# Side-chain changes in a minibinder against a thioredoxin-like fold protein

The binder covers a surface of loops and adjoining helix on a thioredoxin-like fold domain-containing protein from unclassified candidate division NC10. Much of this surface is nonpolar or exposes backbone for hydrogen bonding, with charged side chains alongside.

Target sequence: MTMVRVEVLTAPGCRKCEAAKALVVNTIARLRQEIPDLKVEVINLADHPEVAVQYRVMATPAIAINGVLAFYGTPKEADLRQRLLEVAR

Starting 77-residue minibinder: QYRFEGYWLIPFRLDGKYVVIIGKGGDEVKFYIFSADSPEEVRREILREAEKNPELREAVDKLKFHKDYFFFFANSQ

Co-folded model of the target and the binder:
Amino acid sequence: MTMVRVEVLTAPGCRKCEAAKALVVNTIARLRQEIPDLKVEVINLADHPEVAVQYRVMATPAIAINGVLAFYGTPKEADLRQRLLEVAR
Amino acid sequence: QYRFEGYWLIPFRLDGKYVVIIGKGGDEVKFYIFSADSPEEVRREILREAEKNPELREAVDKLKFHKDYFFFFANSQ
Repeated sequence: MTMVRVEVLTAPGCRKCEAAKALVVNTIARLRQEIPDLKVEVINLADHPEVAVQYRVMATPAIAINGVLAFYGTPKEADLRQRLLEVAR
Repeated sequence: QYRFEGYWLIPFRLDGKYVVIIGKGGDEVKFYIFSADSPEEVRREILREAEKNPELREAVDKLKFHKDYFFFFANSQ
């Protein structure tokens, strides 16, 4: 059982990236009691382009969990929740 | 960073390579990443892929990625 770090990957002109951020923030808030050591960061790939190379990500929004790319686009809350609980085990 | 009509290009150095990321704003953003040992090699790779990728071809045209003026790396630090 370890810290869970969620990164929301964004880019210039990404209209759906705010919705993806909101989904992640809301999902994490609902999981706080089950996973107390949850962190979220928003990464703009224009500010940190090396992250796009590191993850080999080719689209935003994207969501990485503990350094591993998990979703492209905005997942359903249930899918994000399930993945976060799996990683936290 | 270079932007024109919603297209953008980010040139940078990583691990001794020259890297370019090209993308377009929209509902979701898609990118193309190119890496090579020299700016000229990166440019050639971009143009070669644009021949077979209409979306990238449009980006190349809009960013004025022409001929003798590969300004993206001429201004790099």

Binder strands 2, 3 and 4 lie against target Ala11, Pro12, the stretch from Leu45 to Val53 and the loop from Val57 to Thr60. A binder loop, from Gly26 to Val29, forms backbone hydrogen bonds with target Gly13, Arg15, Lys16 and Thr60.

All structures and binding outcomes here are computed predictions, not measurements. Each trial modifies the best design so far, called the current lead, and is compared with it. Changes always refer to binder positions.

## Trial 1: p.Phe31Leu

The change p.Phe31Leu is predicted to improve binding and is carried forward. On strand 4, Phe31 touches target Ala11, Leu45 and Val57 through Thr60, whereas leucine keeps only Val57 and Met58, including the backbone hydrogen bond to Met58. Binder Ile33 also gains target Val53. The smaller aliphatic side chain may fit more comfortably than a rigid ring, despite touching less.

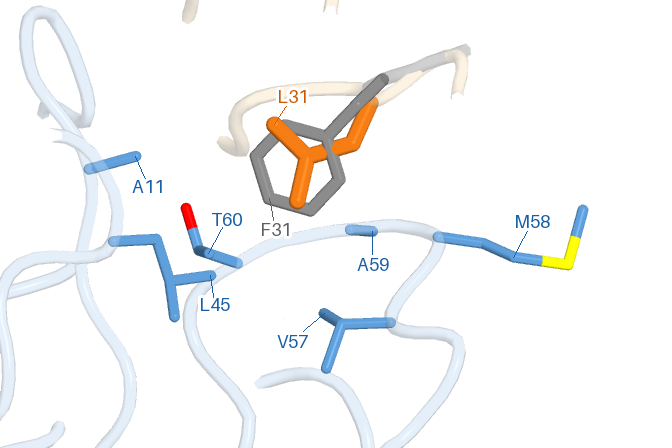
The p.Phe31Leu site, with the old side chain gray, the new one orange and target residues, including Val57 and Met58, blue. In every panel, a dashed line is a polar contact in that particular model; the text follows the consensus of the predictions, so the two can differ.

## Trial 2: p.Ile10Phe/p.Glu28Lys

With p.Ile10Phe/p.Glu28Lys, predicted affinity falls, and the pair is dropped. On strand 2, Phe10 keeps target Pro49 but loses Ala46. In the loop, Lys28 only grazes target Pro61, against which glutamate rests. Either the added bulk or the charge reversal could be responsible.

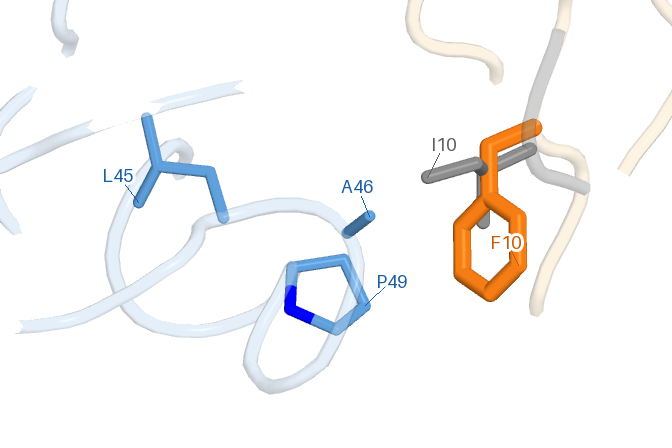
The p.Ile10Phe site with target Leu45, Ala46 and Pro49.

## Trial 3: p.Ile21Met

Predicted binding is essentially unchanged by p.Ile21Met, so isoleucine stays. The longer side chain on strand 3 reaches target Leu45 as well as Pro49, while binder Phe12 loses target Glu50. The extra nonpolar contact brings no evident net benefit.

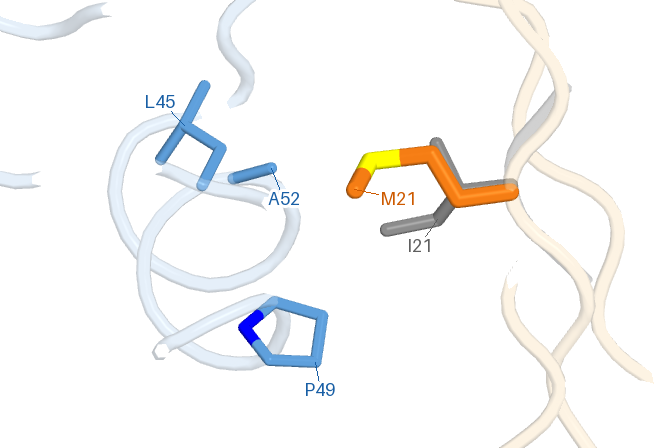
The p.Ile21Met site with target Leu45, Pro49 and Ala52.

## Trial 4: p.Ile10Val

The change p.Ile10Val is predicted to be harmless, and the current lead stands. Valine, also branched and nonpolar, preserves the contacts with target Ala46 and Pro49, so isoleucine's extra carbon appears dispensable. Binder Gln1 gains a hydrogen bond to target Asp47, and binder Trp8 reaches target Ala46.

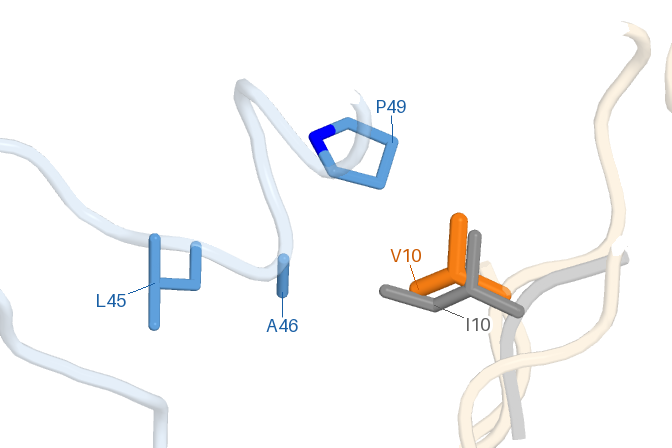
The p.Ile10Val site with target Leu45, Ala46 and Pro49.

## Trial 5: p.Leu31Trp

Predicted affinity falls sharply with p.Leu31Trp, and leucine is retained. Tryptophan adds target Ala11, Leu45, Ala59 and Thr60 to leucine's contacts and hydrogen-bonds to Thr60. However, binder Trp8 loses its hydrogen bond to the target Pro12 backbone, and binder Phe12 loses target Glu50. Accommodating the large ring probably disturbs the rest of the interface.

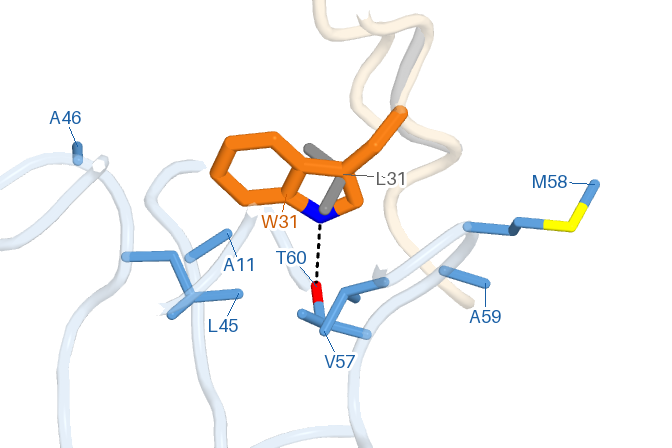
The p.Leu31Trp site with target Ala11, Leu45, Met58 and Thr60.

## Trial 6: p.Asp27Asn/p.Glu28Leu/p.Val29Asn

The loop variant p.Asp27Asn/p.Glu28Leu/p.Val29Asn is predicted to bind far more weakly and is discarded. Neutral Asn27 loses the salt bridge to target Arg15 and the backbone hydrogen bond to Lys16. Position 28 shifts from target Pro61 to Ala59, and Asn29 trades nonpolar contact with target Ala11 for a hydrogen bond to the Pro12 backbone. Losing negative charge beside basic target residues is a plausible cause, though no change is isolated.

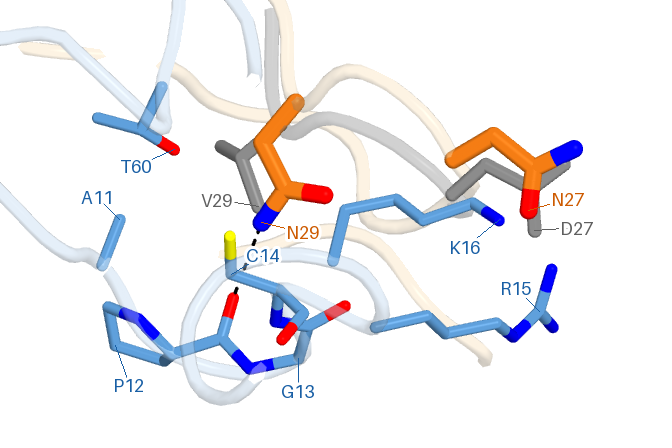
The p.Val29Asn and p.Asp27Asn sites with target Ala11 through Lys16 and Thr60.

## Trial 7: p.Gly25Pro/p.Asp27Glu/p.His66Trp

Predicted affinity rises with p.Gly25Pro/p.Asp27Glu/p.His66Trp, which becomes the current lead. Pro25 rests against target Gly13, which glycine only skims, and may stiffen the loop. Glu27 keeps aspartate's interactions and adds packing and a backbone hydrogen bond with target Arg15. Position 66, in helix 3, makes no lasting target contact with either side chain. The individual contributions cannot be separated.

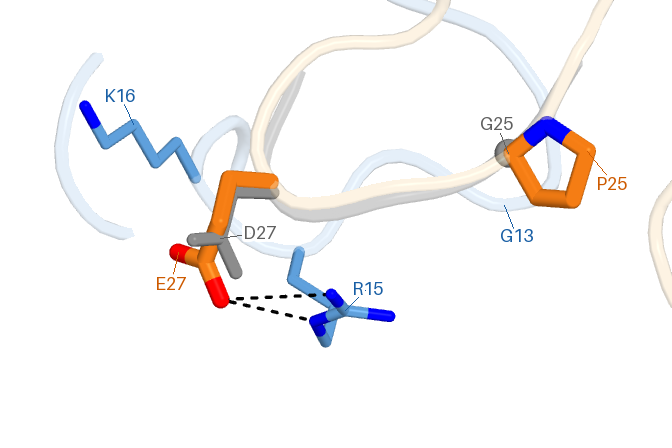
The p.Asp27Glu and p.Gly25Pro sites with target Gly13, Arg15 and Lys16.

## Trial 8: p.Lys67Arg/p.Asn75Arg

The pair p.Lys67Arg/p.Asn75Arg leaves predicted binding about the same and is not kept. Neither helix 3 position engages the target before or after, which may explain why the added positive charge matters little.

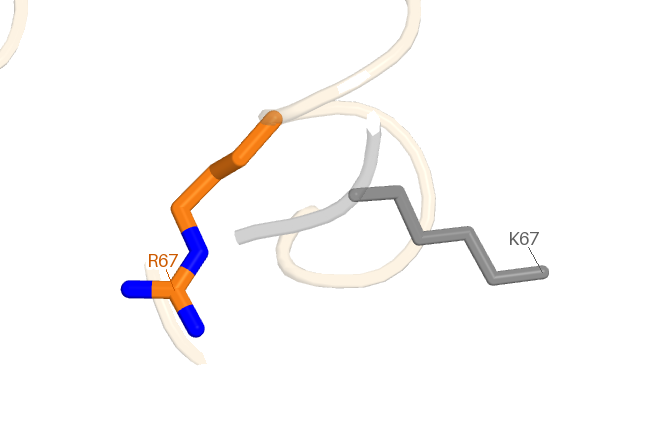
The p.Lys67Arg site, with no target residue close enough to draw.

## Trial 9: p.Lys17Leu/p.Glu55Lys/p.Phe70Ile

Together, p.Lys17Leu/p.Glu55Lys/p.Phe70Ile are predicted to be harmless but are not adopted. The positions lie in strand 3, helix 2 and helix 3, respectively, and neither the old nor the new side chains hold a contact with the target.

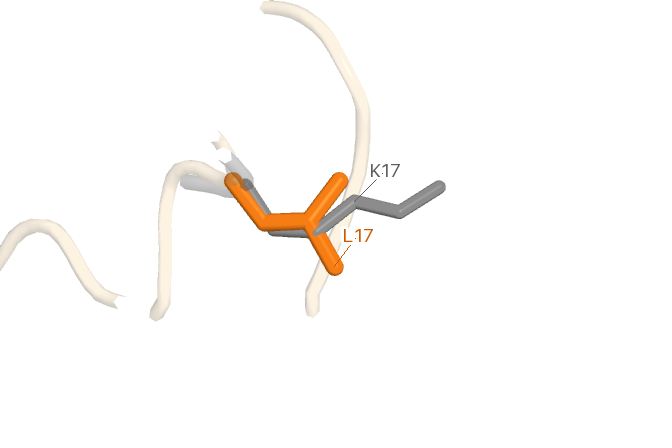
The p.Lys17Leu site, with no target residue near enough to show.

## Trial 10: p.Arg3Leu/p.Glu27Asp/p.Leu31Tyr

Predicted binding is greatly reduced by p.Arg3Leu/p.Glu27Asp/p.Leu31Tyr, so the current lead stands. On strand 1, Leu3 nearly loses arginine's contact with target Pro12. Asp27 keeps the salt bridge to target Arg15 but not the other contacts with it. Tyr31 spreads onto target Leu45, Ala52 and Val57, while binder Gln1 loses its hydrogen bond to target Ala46. Trials 1 and 5 make the aromatic ring a likely contributor.

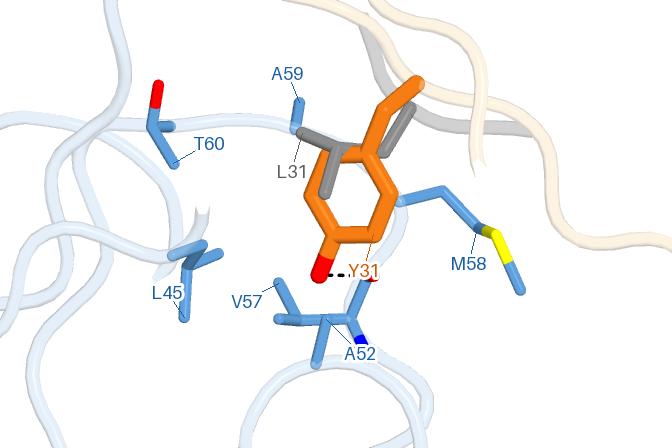
The p.Leu31Tyr site with target Leu45, Ala52 and Val57 through Thr60.

## Trial 11: p.Ile10Val/p.Phe73Trp

The variant p.Ile10Val/p.Phe73Trp is predicted to bind more tightly, and both changes are carried forward. Val10 keeps target Pro49 and gives up Ala46, which binder Trp8 now touches. Binder Gln1 gains a hydrogen bond to target Asp47, although binder Glu27 loses its backbone bond to target Arg15. Position 73, in helix 3, stays off the interface. Since valine alone is neutral in trial 4, the contacts do not readily explain the gain.

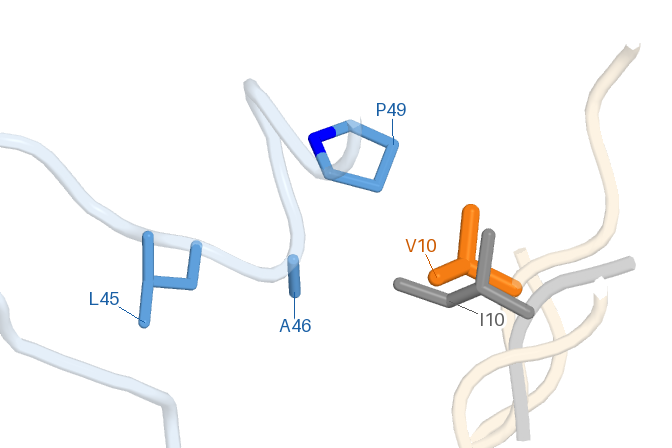
The p.Ile10Val site beside target Leu45, Ala46 and Pro49.

## Trial 12: p.Gln1Asn/p.Ile21Met/p.Ile33Lys

The combination p.Gln1Asn/p.Ile21Met/p.Ile33Lys is predicted to impair binding and is dropped. The shorter Asn1 loses the hydrogen bonds to target Ala46 and Asp47, while Met21 adds target Leu45 and Ala52. On strand 4, Lys33 keeps target Ala52, adds Val53 and bonds to the Val57 backbone. Given methionine's neutrality in trial 3, the lost bonds or a charge on a nonpolar patch are likelier causes.

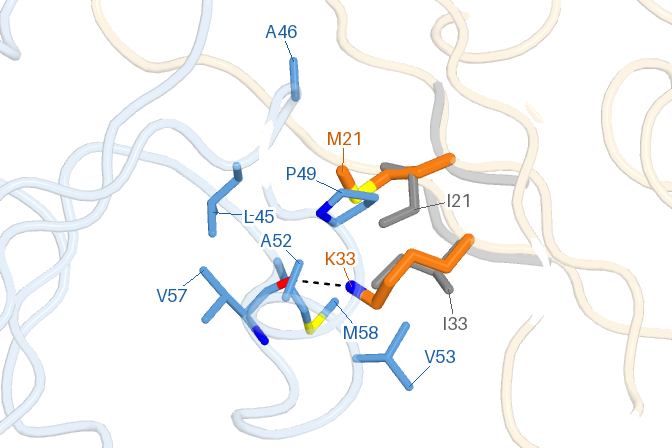
The p.Ile33Lys and p.Ile21Met sites with target Leu45, Pro49, Ala52, Val53 and Val57.

## Trial 13: p.Arg3Met/p.Val10Trp/p.Gly26Tyr

With p.Arg3Met/p.Val10Trp/p.Gly26Tyr, predicted affinity falls steeply, and none is kept. Met3 loses target Pro12. Trp10 leaves target Pro49 for Pro12, Leu45 and Ala46, apparently displacing binder Trp8 from its packing against target Ala11 and Pro12. Tyr26 loses the backbone hydrogen bonds to target Gly13 and Arg15, which may depend on glycine's conformational freedom. Any of these losses could contribute.

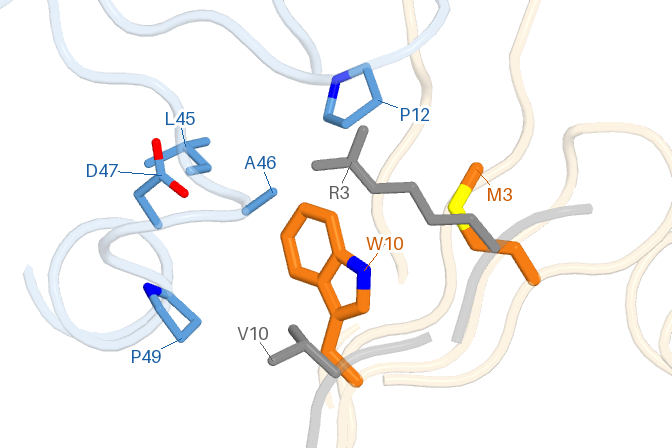
The p.Val10Trp and p.Arg3Met sites with target Pro12, Leu45, Ala46 and Pro49.

## Trial 14: p.Phe12Ala/p.Glu28Asp/p.Ile33Met

Predicted binding is roughly unchanged with p.Phe12Ala/p.Glu28Asp/p.Ile33Met, and the current lead remains. On strand 2, Ala12 keeps target Pro49 but loses Glu50 and Val53, whereas Met33 extends beyond target Ala52 to Val53, Arg56 and Val57. Position 28 is marginal with either acid. Methionine's reach may offset the lost ring, or these contacts may matter little.

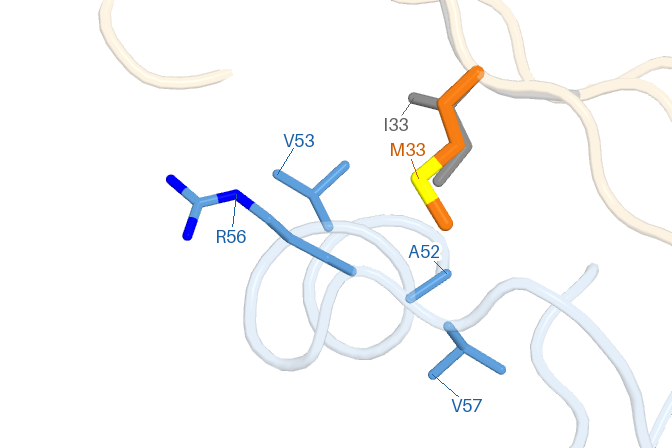
The p.Ile33Met site with target Ala52, Val53, Arg56 and Val57.

## Trial 15: p.Val10Ser/p.Pro25Leu/p.Leu31Thr

The set p.Val10Ser/p.Pro25Leu/p.Leu31Thr is predicted to be very harmful and is discarded. Ser10 exchanges contact with target Pro49 for a hydrogen bond to the Ala46 backbone. Thr31 likewise exchanges packing against target Val57 and Met58 for a bond to the Val57 backbone. Leu25 still meets target Gly13, but binder Gln1 and Arg3 lose their contacts. Small polar groups seem to be poor substitutes for nonpolar packing here.

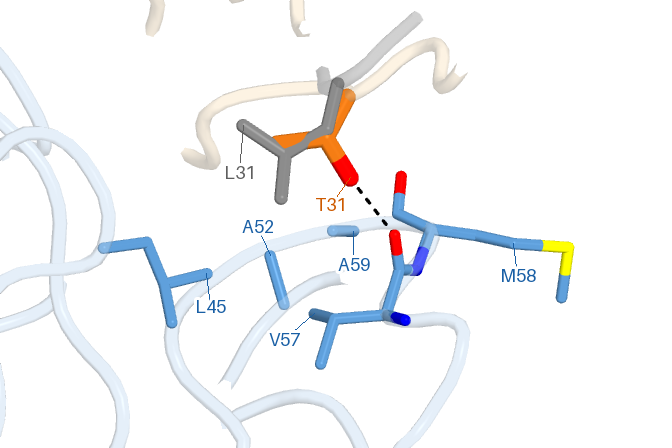
The p.Leu31Thr site with target Val57, Met58 and Ala59.

## Trial 16: p.Arg3Lys/p.Glu27Asp/p.Ile33Pro

Predicted affinity holds about level with p.Arg3Lys/p.Glu27Asp/p.Ile33Pro, which is not adopted. Lys3 loses target Pro12, Asp27 preserves the salt bridge to target Arg15, and position 33 moves from target Ala52 to Met58. This suggests that the Arg3 contact is dispensable and that either acid can serve at position 27.

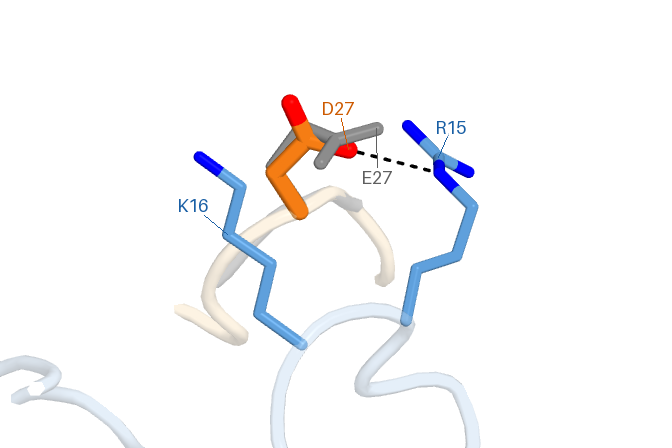
The p.Glu27Asp site with target Arg15 and Lys16.

## Trial 17: p.Leu31Phe

The change p.Leu31Phe is predicted to impair binding, so leucine stays. The ring adds target Leu45, Ala59 and Thr60, and binder Arg3 gains a salt bridge to target Asp47. These gains do not explain the decline, but the result mirrors trial 1 and supports a poorer fit for aromatic rings here.

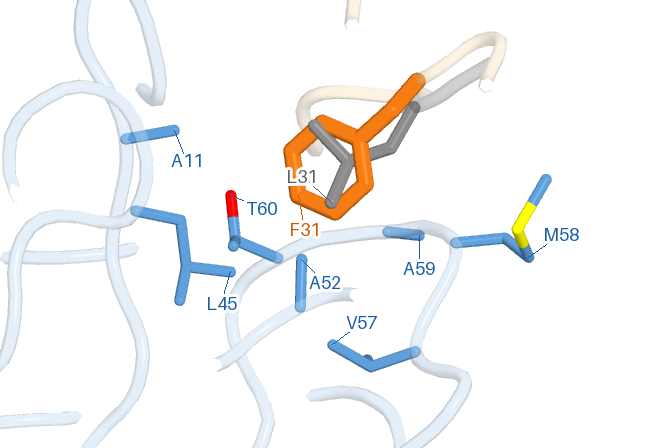
The p.Leu31Phe site with target Leu45 and Val57 through Thr60.

## Trial 18: p.Gln1Trp/p.Trp8Met/p.Lys30Glu

The variant p.Gln1Trp/p.Trp8Met/p.Lys30Glu is predicted to bind much more weakly and is dropped. Trp1 lies against target Pro12 and Ala46 but lacks glutamine's hydrogen bonds. On strand 2, Met8 loses target Ala11 and, having no side-chain donor, the hydrogen bond to the Pro12 backbone. Position 30 only brushes the target with either charge. The lost hydrogen bonds offer a plausible, unproven explanation.

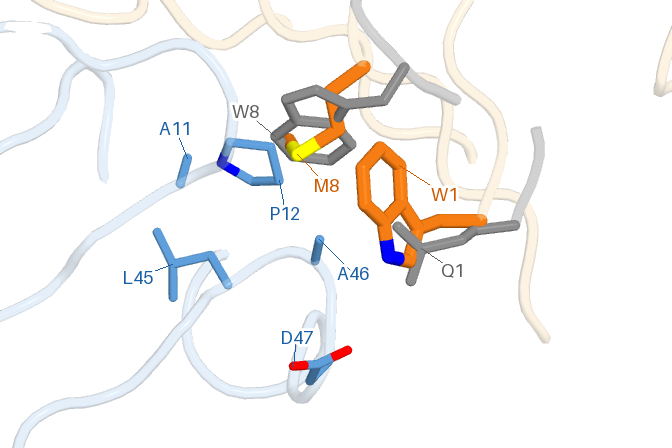
The p.Trp8Met and p.Gln1Trp sites with target Ala11, Pro12, Ala46 and Asp47.

## Trial 19: p.Leu14Phe/p.Leu31Met

The pair p.Leu14Phe/p.Leu31Met is predicted to be harmless and is not kept. On strand 2, Phe14 reaches target Glu50 and Gln54 in addition to Val53. Met31 retains leucine's contacts and adds target Leu45 and Ala59. Its flexible chain may adapt where rings fit less well.

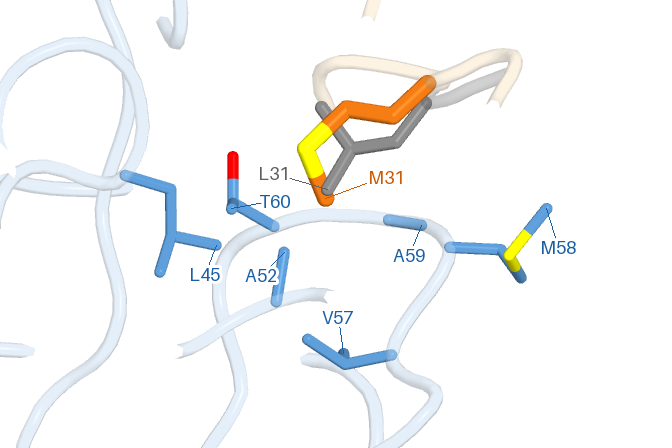
The p.Leu31Met site with target Leu45, Val57, Met58 and Ala59.

## The resulting design and the target's preferences

The best design comes from trial 11 and carries p.Ile10Val/p.Gly25Pro/p.Asp27Glu/p.Phe31Leu/p.His66Trp/p.Phe73Trp. It is predicted to bind far more tightly than the starting design, and its interface is modelled with confidence.

Final sequence: QYRFEGYWLVPFRLDGKYVVIIGKPGEEVKLYIFSADSPEEVRREILREAEKNPELREAVDKLKFWKDYFFFWANSQ

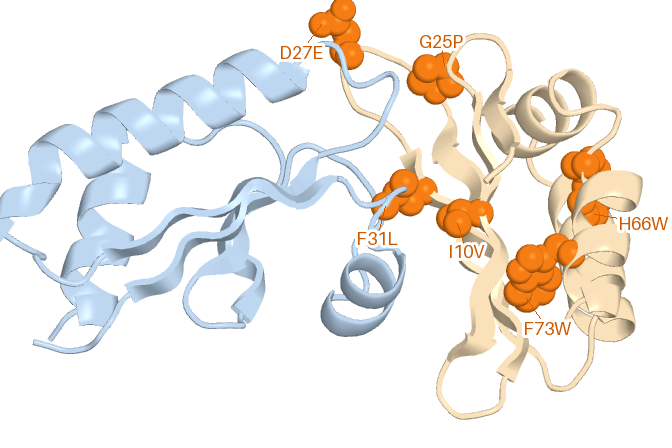
The whole final complex, with the target pale blue, the binder pale orange and side chains that differ from the start as orange spheres.

The predictions most clearly favor a medium-sized, nonaromatic, nonpolar side chain at binder position 31, against target Val57 and Met58. Leucine suits it, and methionine appears tolerated. At position 10, they favor valine or isoleucine against target Pro49.

Evidence from combined changes is less certain. It favors an acid at binder position 27 facing target Arg15, with Pro25, Gly26 and Val29 around it in the binder loop. It also favors binder Trp8 and Gln1 as hydrogen-bonding partners for target Pro12, Ala46 and Asp47. Binder positions 3, 12, 14, 21 and 33 accept some variation.

The predictions disfavor aromatic or small polar residues at binder positions 10 and 31, as well as combinations that remove the loop's negative charge or backbone hydrogen bonds. On this surface, they reward fit more consistently than added contact.